Client: My target is a DUF1127 domain-containing protein from Rhodobacteraceae bacterium HTCC2150: MTYVNLTQTQNGFLANLMDTLSSTFAKIGQDLIKKRMYRITVKELSALSGSELADLGIHRAQIRSIAYEGAYGAE
My starting binder is a nanobody: EVQLVESGGGLVQTGDSLRLSCAASGSTEIHVLMAWFRQAPGKQRELVARVDIFGYANYADFAKVRFTISRDTAKQTVYLQMSSLRPEDTAVYYCAVIAGGRLYWGQGTQVTVSS

In silico complex, binder last:
């Protein structure tokens, strides 16, 4: 009997394909969220006065690096 | 507008621990930063710690070892765990948040550490 079990082959192939697509979309989604939060953080810190930034221990030149560290720096 | 309510302050002895809480309400905006400050009598207000929306924290030098900041985004609450308290930690502790491009302050909670 030479039945090829297409269901087993398709399940393995489809499961692997579904895992690959799912992880790719999750990666893209995470990257978009990080980028959006980075931009919001830069915008909101940039709106503060120099004295408000100084109270927080932030120099205006540091705003981008601080936002980047938050979004991407905890590897 | 954002309203901040601090709690958890009190009188403790040297070596004790305290956990401060600050609940934020009255805004649907993202709190991009939450922070704790303190002001001892006769001194300028100083940053203790701040934490961003990702949970990444920064500490003043005096706080790096003994204090931990954290936040619960679902409850819009920031915490300060203070350990090994010393008399020099005696101050009014203030919560602050950044939302909508503005910095908001709480009313403060007194922490007193006796010898």
């Amino acid at each position: 009997m030479t039945y090829v079990n297409l269901t087993q082959t398709q399940n393995g192939f489809l499961a692997n394909l579904m895992d690959t697509l799912s992880s790719t979309f999750a990666k893209i989604g995470q990257d978009l969220i990080k980028k959006r939060m980075y931009r919001i953080t830069v915008k909101e810190l940039s709106a503060l006065s120099g004295s408000e930034l100084a109270d927080l221990g932030i120099h205006r030149a540091q705003i981008r690096s601080i936002a980047y560290e938050g979004a991407y720096g905890a590897e | 507008e954002v309203q901040l309510v601090e709690s958890g302050g009190g009188l403790v002895q040297t070596g004790d621990s305290l956990r401060l809480s600050c609940a934020a309400s009255g805004s649907t905006e993202i709190h991009v930063l939450m922070a704790w400050f303190r002001q001892a009598p006769g001194k300028q207000r100083e940053l203790v710690a701040r934490v961003d929306i990702f949970g990444y924290a920064n500490y003043a030098d005096f706080a790096k070892v003994r204090f931990t900041i954290s936040r619960d985004t679902a409850k819009q609450t920031v915490y300060l765990q203070m350990s090994s308290l010393r008399p020099e930690d005696t101050a009014v502790y203030y919560c602050a948040v950044i939302a909508g491009g503005r910095l908001y302050w709480g009313q403060g909670t007194q922490v007193t550490v006796s010898s």
Numbering is sequential along each chain, with no antibody scheme. What is the site like?

Consultant: It is mostly helical. The binder's CDR1 meets target Met37 and Glu44, while CDR2 reaches Met37, Leu56, Ile58, Gly70 and Ala71. CDR3 covers target Leu48, Glu52 and Leu56 and hydrogen-bonds to Glu44. Framework Phe37 and Leu47 also rest on target Leu56. All structures and binding changes here are computed, with no measurement to confirm them.

Client: Each step modifies the best design so far. After p.Ile98Met + p.Arg102Gly, how well does this binder bind?

Consultant: Probably less well than before. In CDR3, Ile98 lies against target Leu48 and Leu56, and Arg102 grazes Leu48. The variant has no reliable pose, and neither substitution can be singled out. The starting design stays.

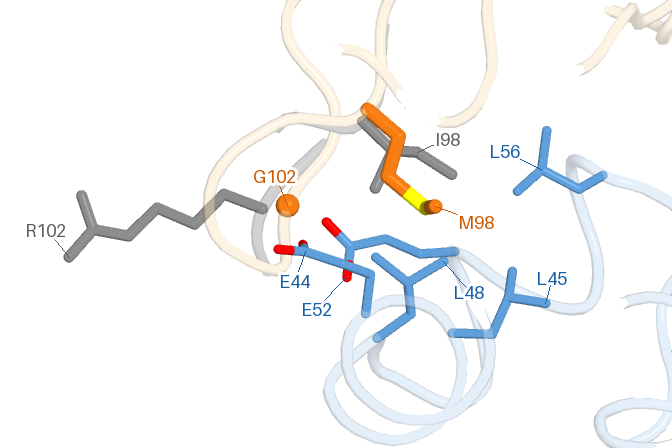
The p.Ile98Met + p.Arg102Gly substitutions near target Leu48 and Leu56, with old side chains gray, new ones orange and target residues blue. In every panel, a dashed line is a polar contact in that particular model; the text goes by what most predictions agree on, which may be fewer bonds.

Client: Is the p.Leu33Pro variant worth pursuing for binding?

Consultant: No, it is predicted to bind far worse. CDR1's Leu33 only brushes target Leu45, Leu56 and Ile58, yet proline leaves no dependable pose. It may distort the backbone there.

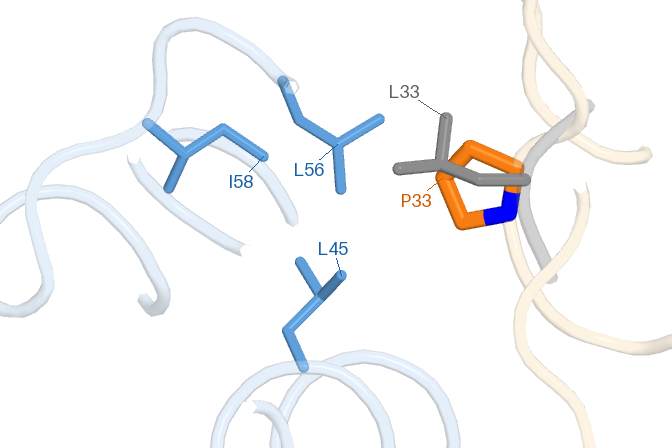
The p.Leu33Pro variant laid onto the earlier pose, beside target Leu45, Leu56 and Ile58.

Client: Could you say whether after p.Ala99Asn the binder attaches better?

Consultant: No, it is expected to attach about as before. Either side chain at this CDR3 position only skims target Glu44. Binder Phe54 gains contact with target Lys34, without evident benefit, so Ala99 stays.

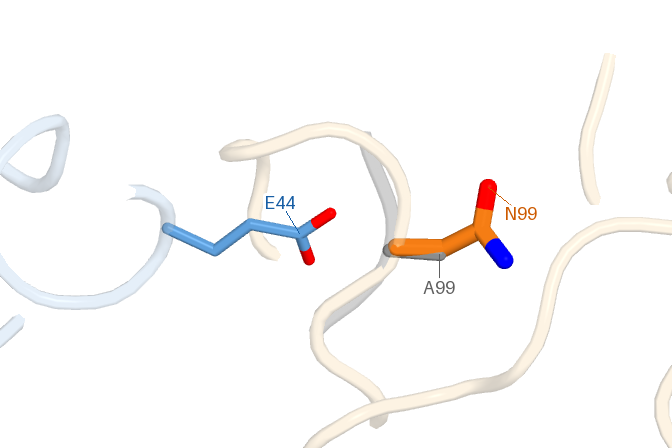
The p.Ala99Asn substitution beside target Glu44.

Client: Does p.Ile53Val + p.Ile98Val reduce affinity for the target?

Consultant: No, predicted affinity increases. In CDR2, Val53 settles against target Met37, which isoleucine hardly reached. Val98 keeps target Leu48 but loses Leu56, while binder Leu33 and Phe54 gain target Leu45 and Lys34, respectively. Smaller side chains may let the surfaces seat differently. Both substitutions carry forward.

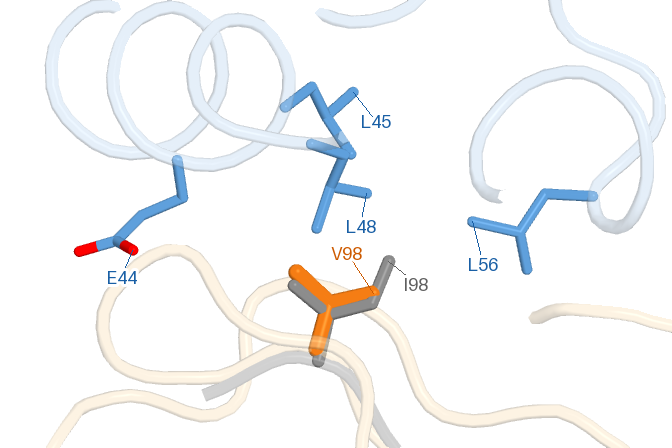
The p.Ile98Val substitution among target Glu44, Leu45, Leu48 and Leu56.

Client: After p.Tyr56Ile + p.Asn58Leu + p.Val98Leu, how well does it bind?

Consultant: Probably better than before. Leu98 spans target Glu44, Leu45 and Leu48, where valine engaged only Leu48. In CDR2, Ile56 gives up tyrosine's hydrogen bond to target Glu69 and its close fit against Glu69 and Gly70; position 58 has no lasting contact either way. Among other shifts, binder Phe54 gains target Thr41 and binder Leu33 moves onto target Leu56. Leucine's reach at 98 plausibly helps, though it isn't isolated. All three join the best design so far.

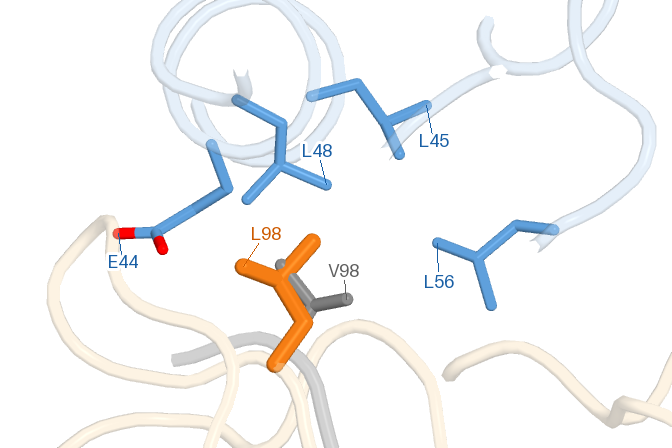
The p.Val98Leu substitution among target Glu44, Leu45, Leu48 and Leu56.

Client: Is p.Ile56Glu worth pursuing?

Consultant: No, it is modelled to bind worse. Binder Ile56 lightly touches target Glu69 and Gly70; glutamate keeps only Gly70, perhaps repelled by Glu69. Binder Leu33 and Phe54 also lose their new contacts.

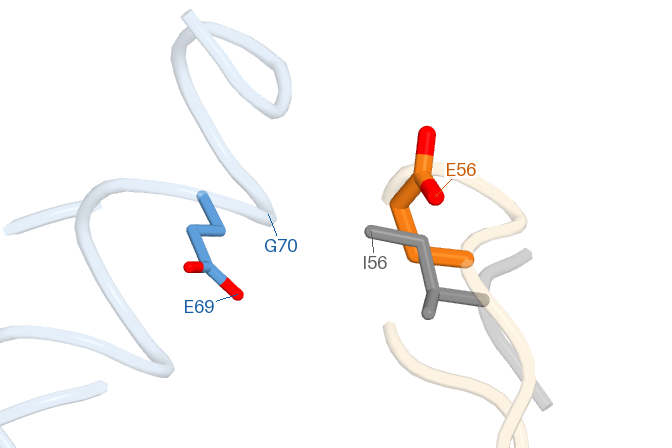
The p.Ile56Glu substitution near target Glu69 and Gly70.

Client: Would you say it attaches better after p.Phe54Val + p.Gly100Leu?

Consultant: No, it likely attaches less well. Phe54 in CDR2 covers target Met37, Thr41, Gly70 and Ala71, whereas valine retains only Gly70. CDR3's position 100 keeps its backbone hydrogen bond to target Glu44. I suspect the lost ring, though the leucine may contribute.

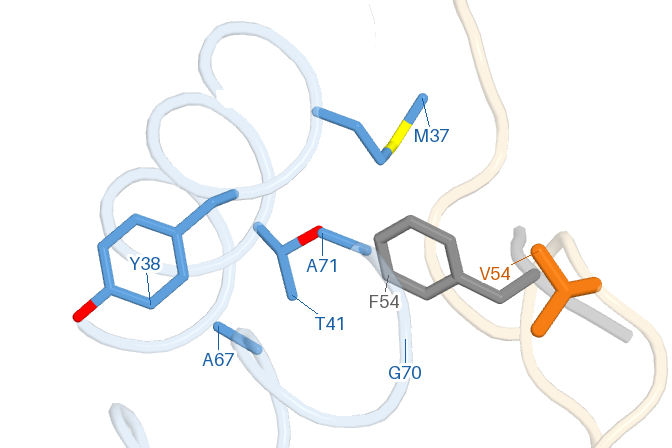
The p.Phe54Val substitution near target Met37, Thr41, Gly70 and Ala71.

Client: Does p.Thr28Asp + p.Leu98Val + p.Gly101Arg reduce affinity?

Consultant: Yes, computed affinity decreases. Val98 gives up target Glu44 and Leu45. Arg101 in CDR3 keeps the backbone bond to target Glu44 and reaches Ala47, but sits near the similarly charged Lys43. CDR1's position 28 makes no consistent contact before or after. This step cannot separate their effects.

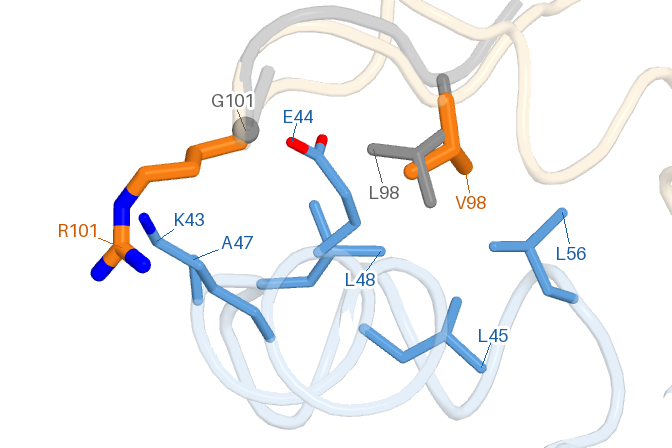
The p.Leu98Val + p.Gly101Arg substitutions near target Lys43, Glu44, Leu45, Ala47 and Leu48.

Client: After p.Ile30Leu + p.Leu103Ile, how well does it bind?

Consultant: Probably less well. In CDR1, residue 30 shifts from target Met37 to Ile40. In CDR3, Ile103 presses on target Leu48 and Glu52, which leucine only skimmed, while binder Phe54 loses target Thr41. The lost contacts may outweigh the gains.

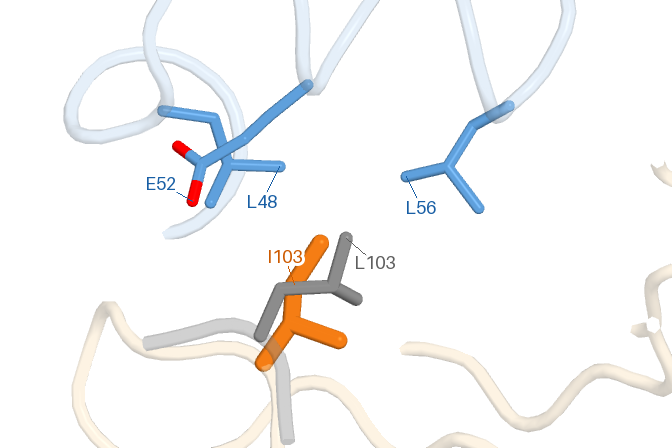
The p.Leu103Ile substitution near target Leu48, Glu52 and Leu56.

Client: Is p.Phe54Tyr + p.Arg102Lys worth pursuing?

Consultant: No, the prediction is weaker binding. Tyr54 keeps target Met37, Gly70 and Ala71 but loses Thr41. Lys102 keeps arginine's faint touch on target Glu44 and drops Leu48. The added hydroxyl may fit this largely nonpolar patch poorly.

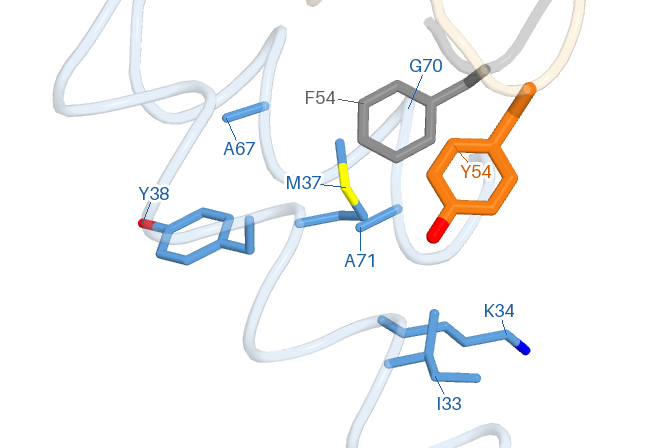
The p.Phe54Tyr substitution near target Met37, Gly70 and Ala71.

Client: Can you say whether p.Gly101Arg alone makes it attach better?

Consultant: Yes, it is predicted to attach better, and becomes the best design so far. Arginine preserves glycine's backbone bond to target Glu44, lies along Lys43 and Ala47, and hydrogen-bonds to the Lys43 backbone. Its long side chain reaches surface that glycine cannot. The earlier loss involving this substitution therefore probably came from p.Leu98Val, p.Thr28Asp or the combination.

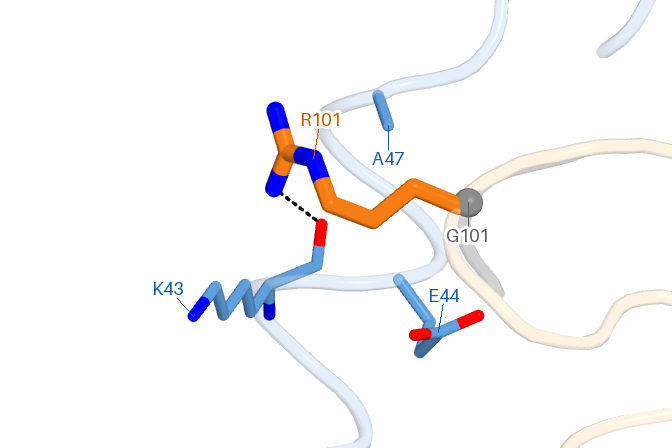
The p.Gly101Arg substitution beside target Lys43, Glu44 and Ala47.

Client: Does p.Arg50Val + p.Val53Met reduce affinity?

Consultant: Yes, predicted affinity falls sharply, and no credible pose emerges. CDR2's Arg50 hydrogen-bonds to the target's Leu56 backbone and lies against Leu56 and Ile58. Valine's side chain cannot make that bond, and Met53 might crowd target Met37, where Val53 rests.

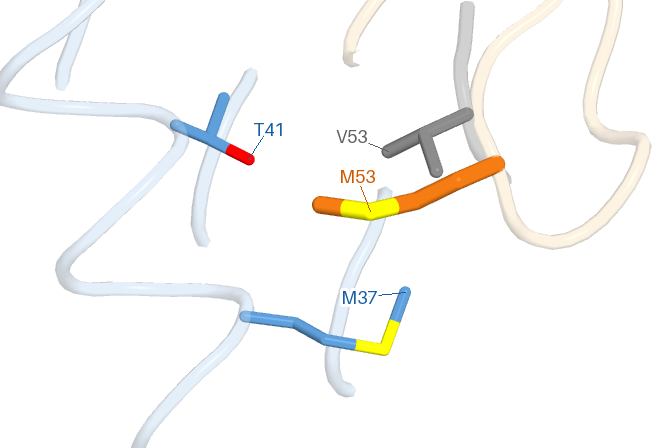
The p.Val53Met substitution near target Met37 and Thr41.

Client: After p.Asp52Gly, how well does it bind?

Consultant: Probably less well. Binder Asp52 only grazes target Ile66, and glycine loses that. Binder Phe54 also comes off target Thr41 and Gly70, and binder Leu33 off target Leu56, suggesting that aspartate helps hold CDR2 in shape.

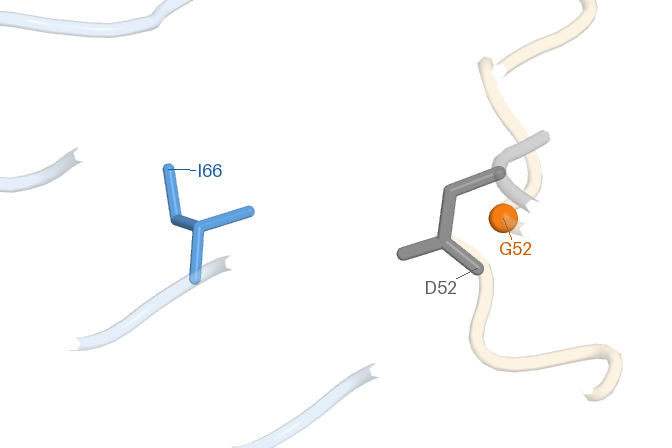
The p.Asp52Gly substitution near target Ile66.

Client: Is p.Arg50His + p.Phe54Glu + p.Arg102Asn worth pursuing?

Consultant: No, it is expected to bind far worse, with no trustworthy pose. It replaces the arginine that holds target Leu56 and Ile58, puts a charge where the ring covers target Met37, and changes peripheral Arg102. Either of the first two could plausibly explain it.

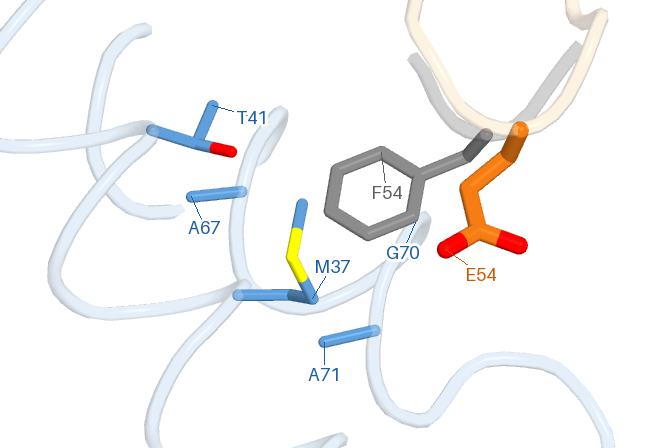
The p.Phe54Glu substitution laid onto the earlier pose, near target Met37, Thr41, Gly70 and Ala71.

Client: Could you say whether it attaches better after p.Val32Asp + p.Leu33His + p.Arg102Met?

Consultant: No, modelled attachment is much poorer, and the pose is unresolved. Binder Val32 rests on target Thr41 and Glu44, and Leu33 on target Leu56. Aspartate may repel Glu44, and histidine may suit the nonpolar surface badly. Losing Arg102's light contacts seems a lesser concern.

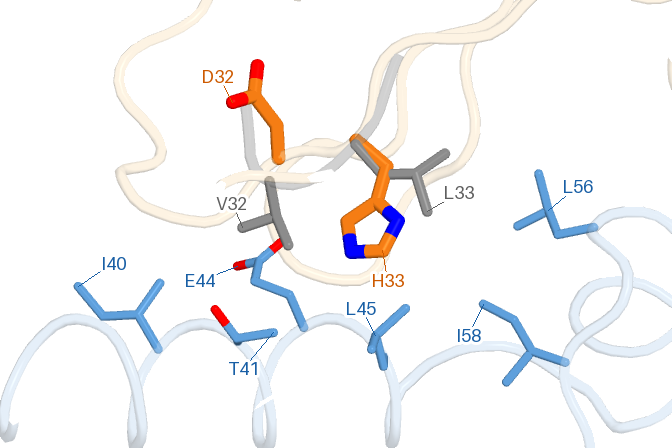
The p.Val32Asp + p.Leu33His substitutions laid onto the earlier pose, near target Thr41, Glu44 and Leu56.

Client: Does p.Arg102Lys alone reduce affinity?

Consultant: No, predicted affinity holds steady, so Arg102 stays. Both residues merely brush target Glu44 and Leu48, and a new salt bridge from binder Arg45 to target Asp55 brings no clear gain. This points toward tyrosine as the cause of the earlier loss with p.Phe54Tyr + p.Arg102Lys.

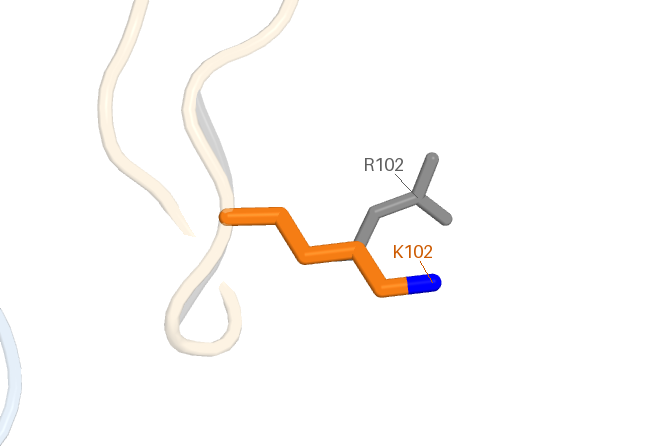
The p.Arg102Lys substitution, with no target residue close enough to draw.

Client: After p.Ile30Met, how well does it bind?

Consultant: Probably about as well as before. Methionine keeps isoleucine's contact with target Met37 and adds Ile40, but the extra reach yields no evident advantage. Ile30 stays.

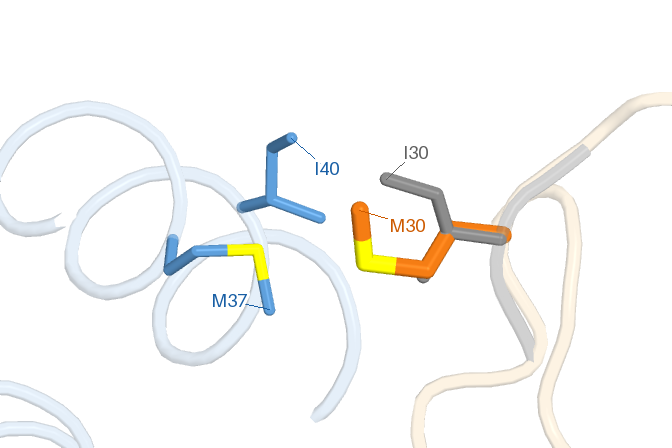
The p.Ile30Met substitution beside target Met37 and Ile40.

Client: Is p.Leu98Lys + p.Leu103Ile worth pursuing?

Consultant: No, computed binding is far worse, with no convincing pose. Binder Leu98 nestles against target Glu44, Leu45 and Leu48, while Leu103 skims Leu48 and Glu52. Burying lysine's charge among leucines is the likelier problem, since Ile103 allowed a pose earlier.

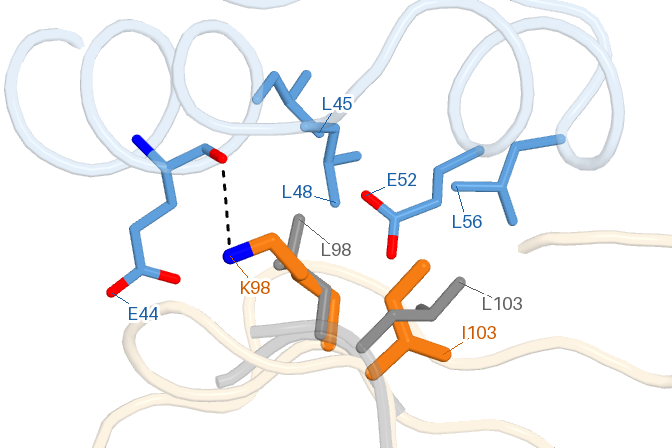
The p.Leu98Lys + p.Leu103Ile substitutions near target Glu44, Leu45, Leu48, Glu52 and Leu56.

Client: Would you say it attaches better after p.Arg50Asn?

Consultant: No, it is predicted to attach far less well. Asparagine still hydrogen-bonds to the target's Leu56 backbone, but loses arginine's packing against Leu56 and Ile58. Binder Arg101 also loses its bond to target Lys43. The hydrogen bond at 50 apparently isn't enough without arginine's length or charge.

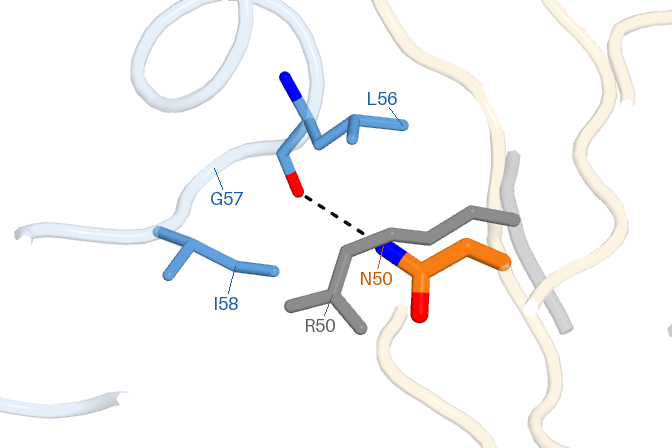
The p.Arg50Asn substitution near target Leu56, Gly57 and Ile58.

Client: Which design is best overall?

Consultant: The one carrying p.Ile53Val + p.Tyr56Ile + p.Asn58Leu + p.Ile98Leu + p.Gly101Arg, predicted to bind far better than the start, with a confidently modelled interface: EVQLVESGGGLVQTGDSLRLSCAASGSTEIHVLMAWFRQAPGKQRELVARVDVFGIALYADFAKVRFTISRDTAKQTVYLQMSSLRPEDTAVYYCAVLAGRRLYWGQGTQVTVSS

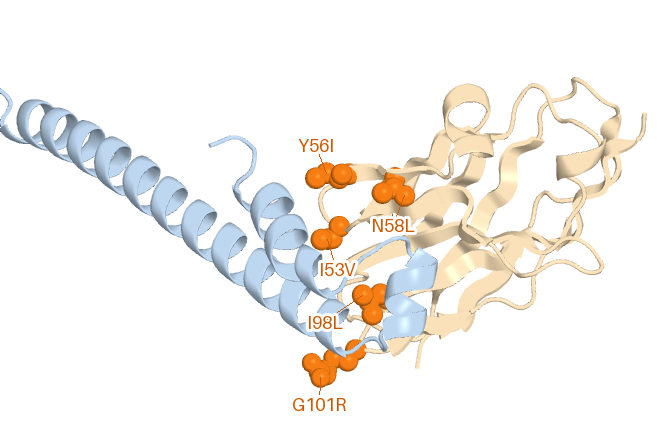
The final complex, with the target pale blue, the binder pale orange and side chains that differ from the start as orange spheres.

Client: What does this target want from a binder?

Consultant: The predictions favor nonpolar coverage supported by backbone hydrogen bonds. That means leucine at binder 98 against target Leu45 and Leu48, phenylalanine at 54 across target Met37, Thr41, Gly70 and Ala71, and Ile30 and Val53 beside target Met37. Binder Val32 covers target Thr41 and Glu44, while Leu33, Phe37 and Leu47 gather around target Leu56.

They also favor arginine at binder 50 and 101, each combining packing with a bond to the target's backbone, at Leu56 and Lys43 respectively. Keep the binder's Asp52 and the backbone bonds from 100 and 101 to target Glu44. Binder positions 30, 99 and 102 tolerate some change.

Avoid shortening binder Arg50, or placing proline at 33, glycine at 52 or glutamate at 56. Charges at 32, 54 or 98, and replacements for the phenylalanine at 54, also look unfavorable, though that evidence comes from combined substitutions.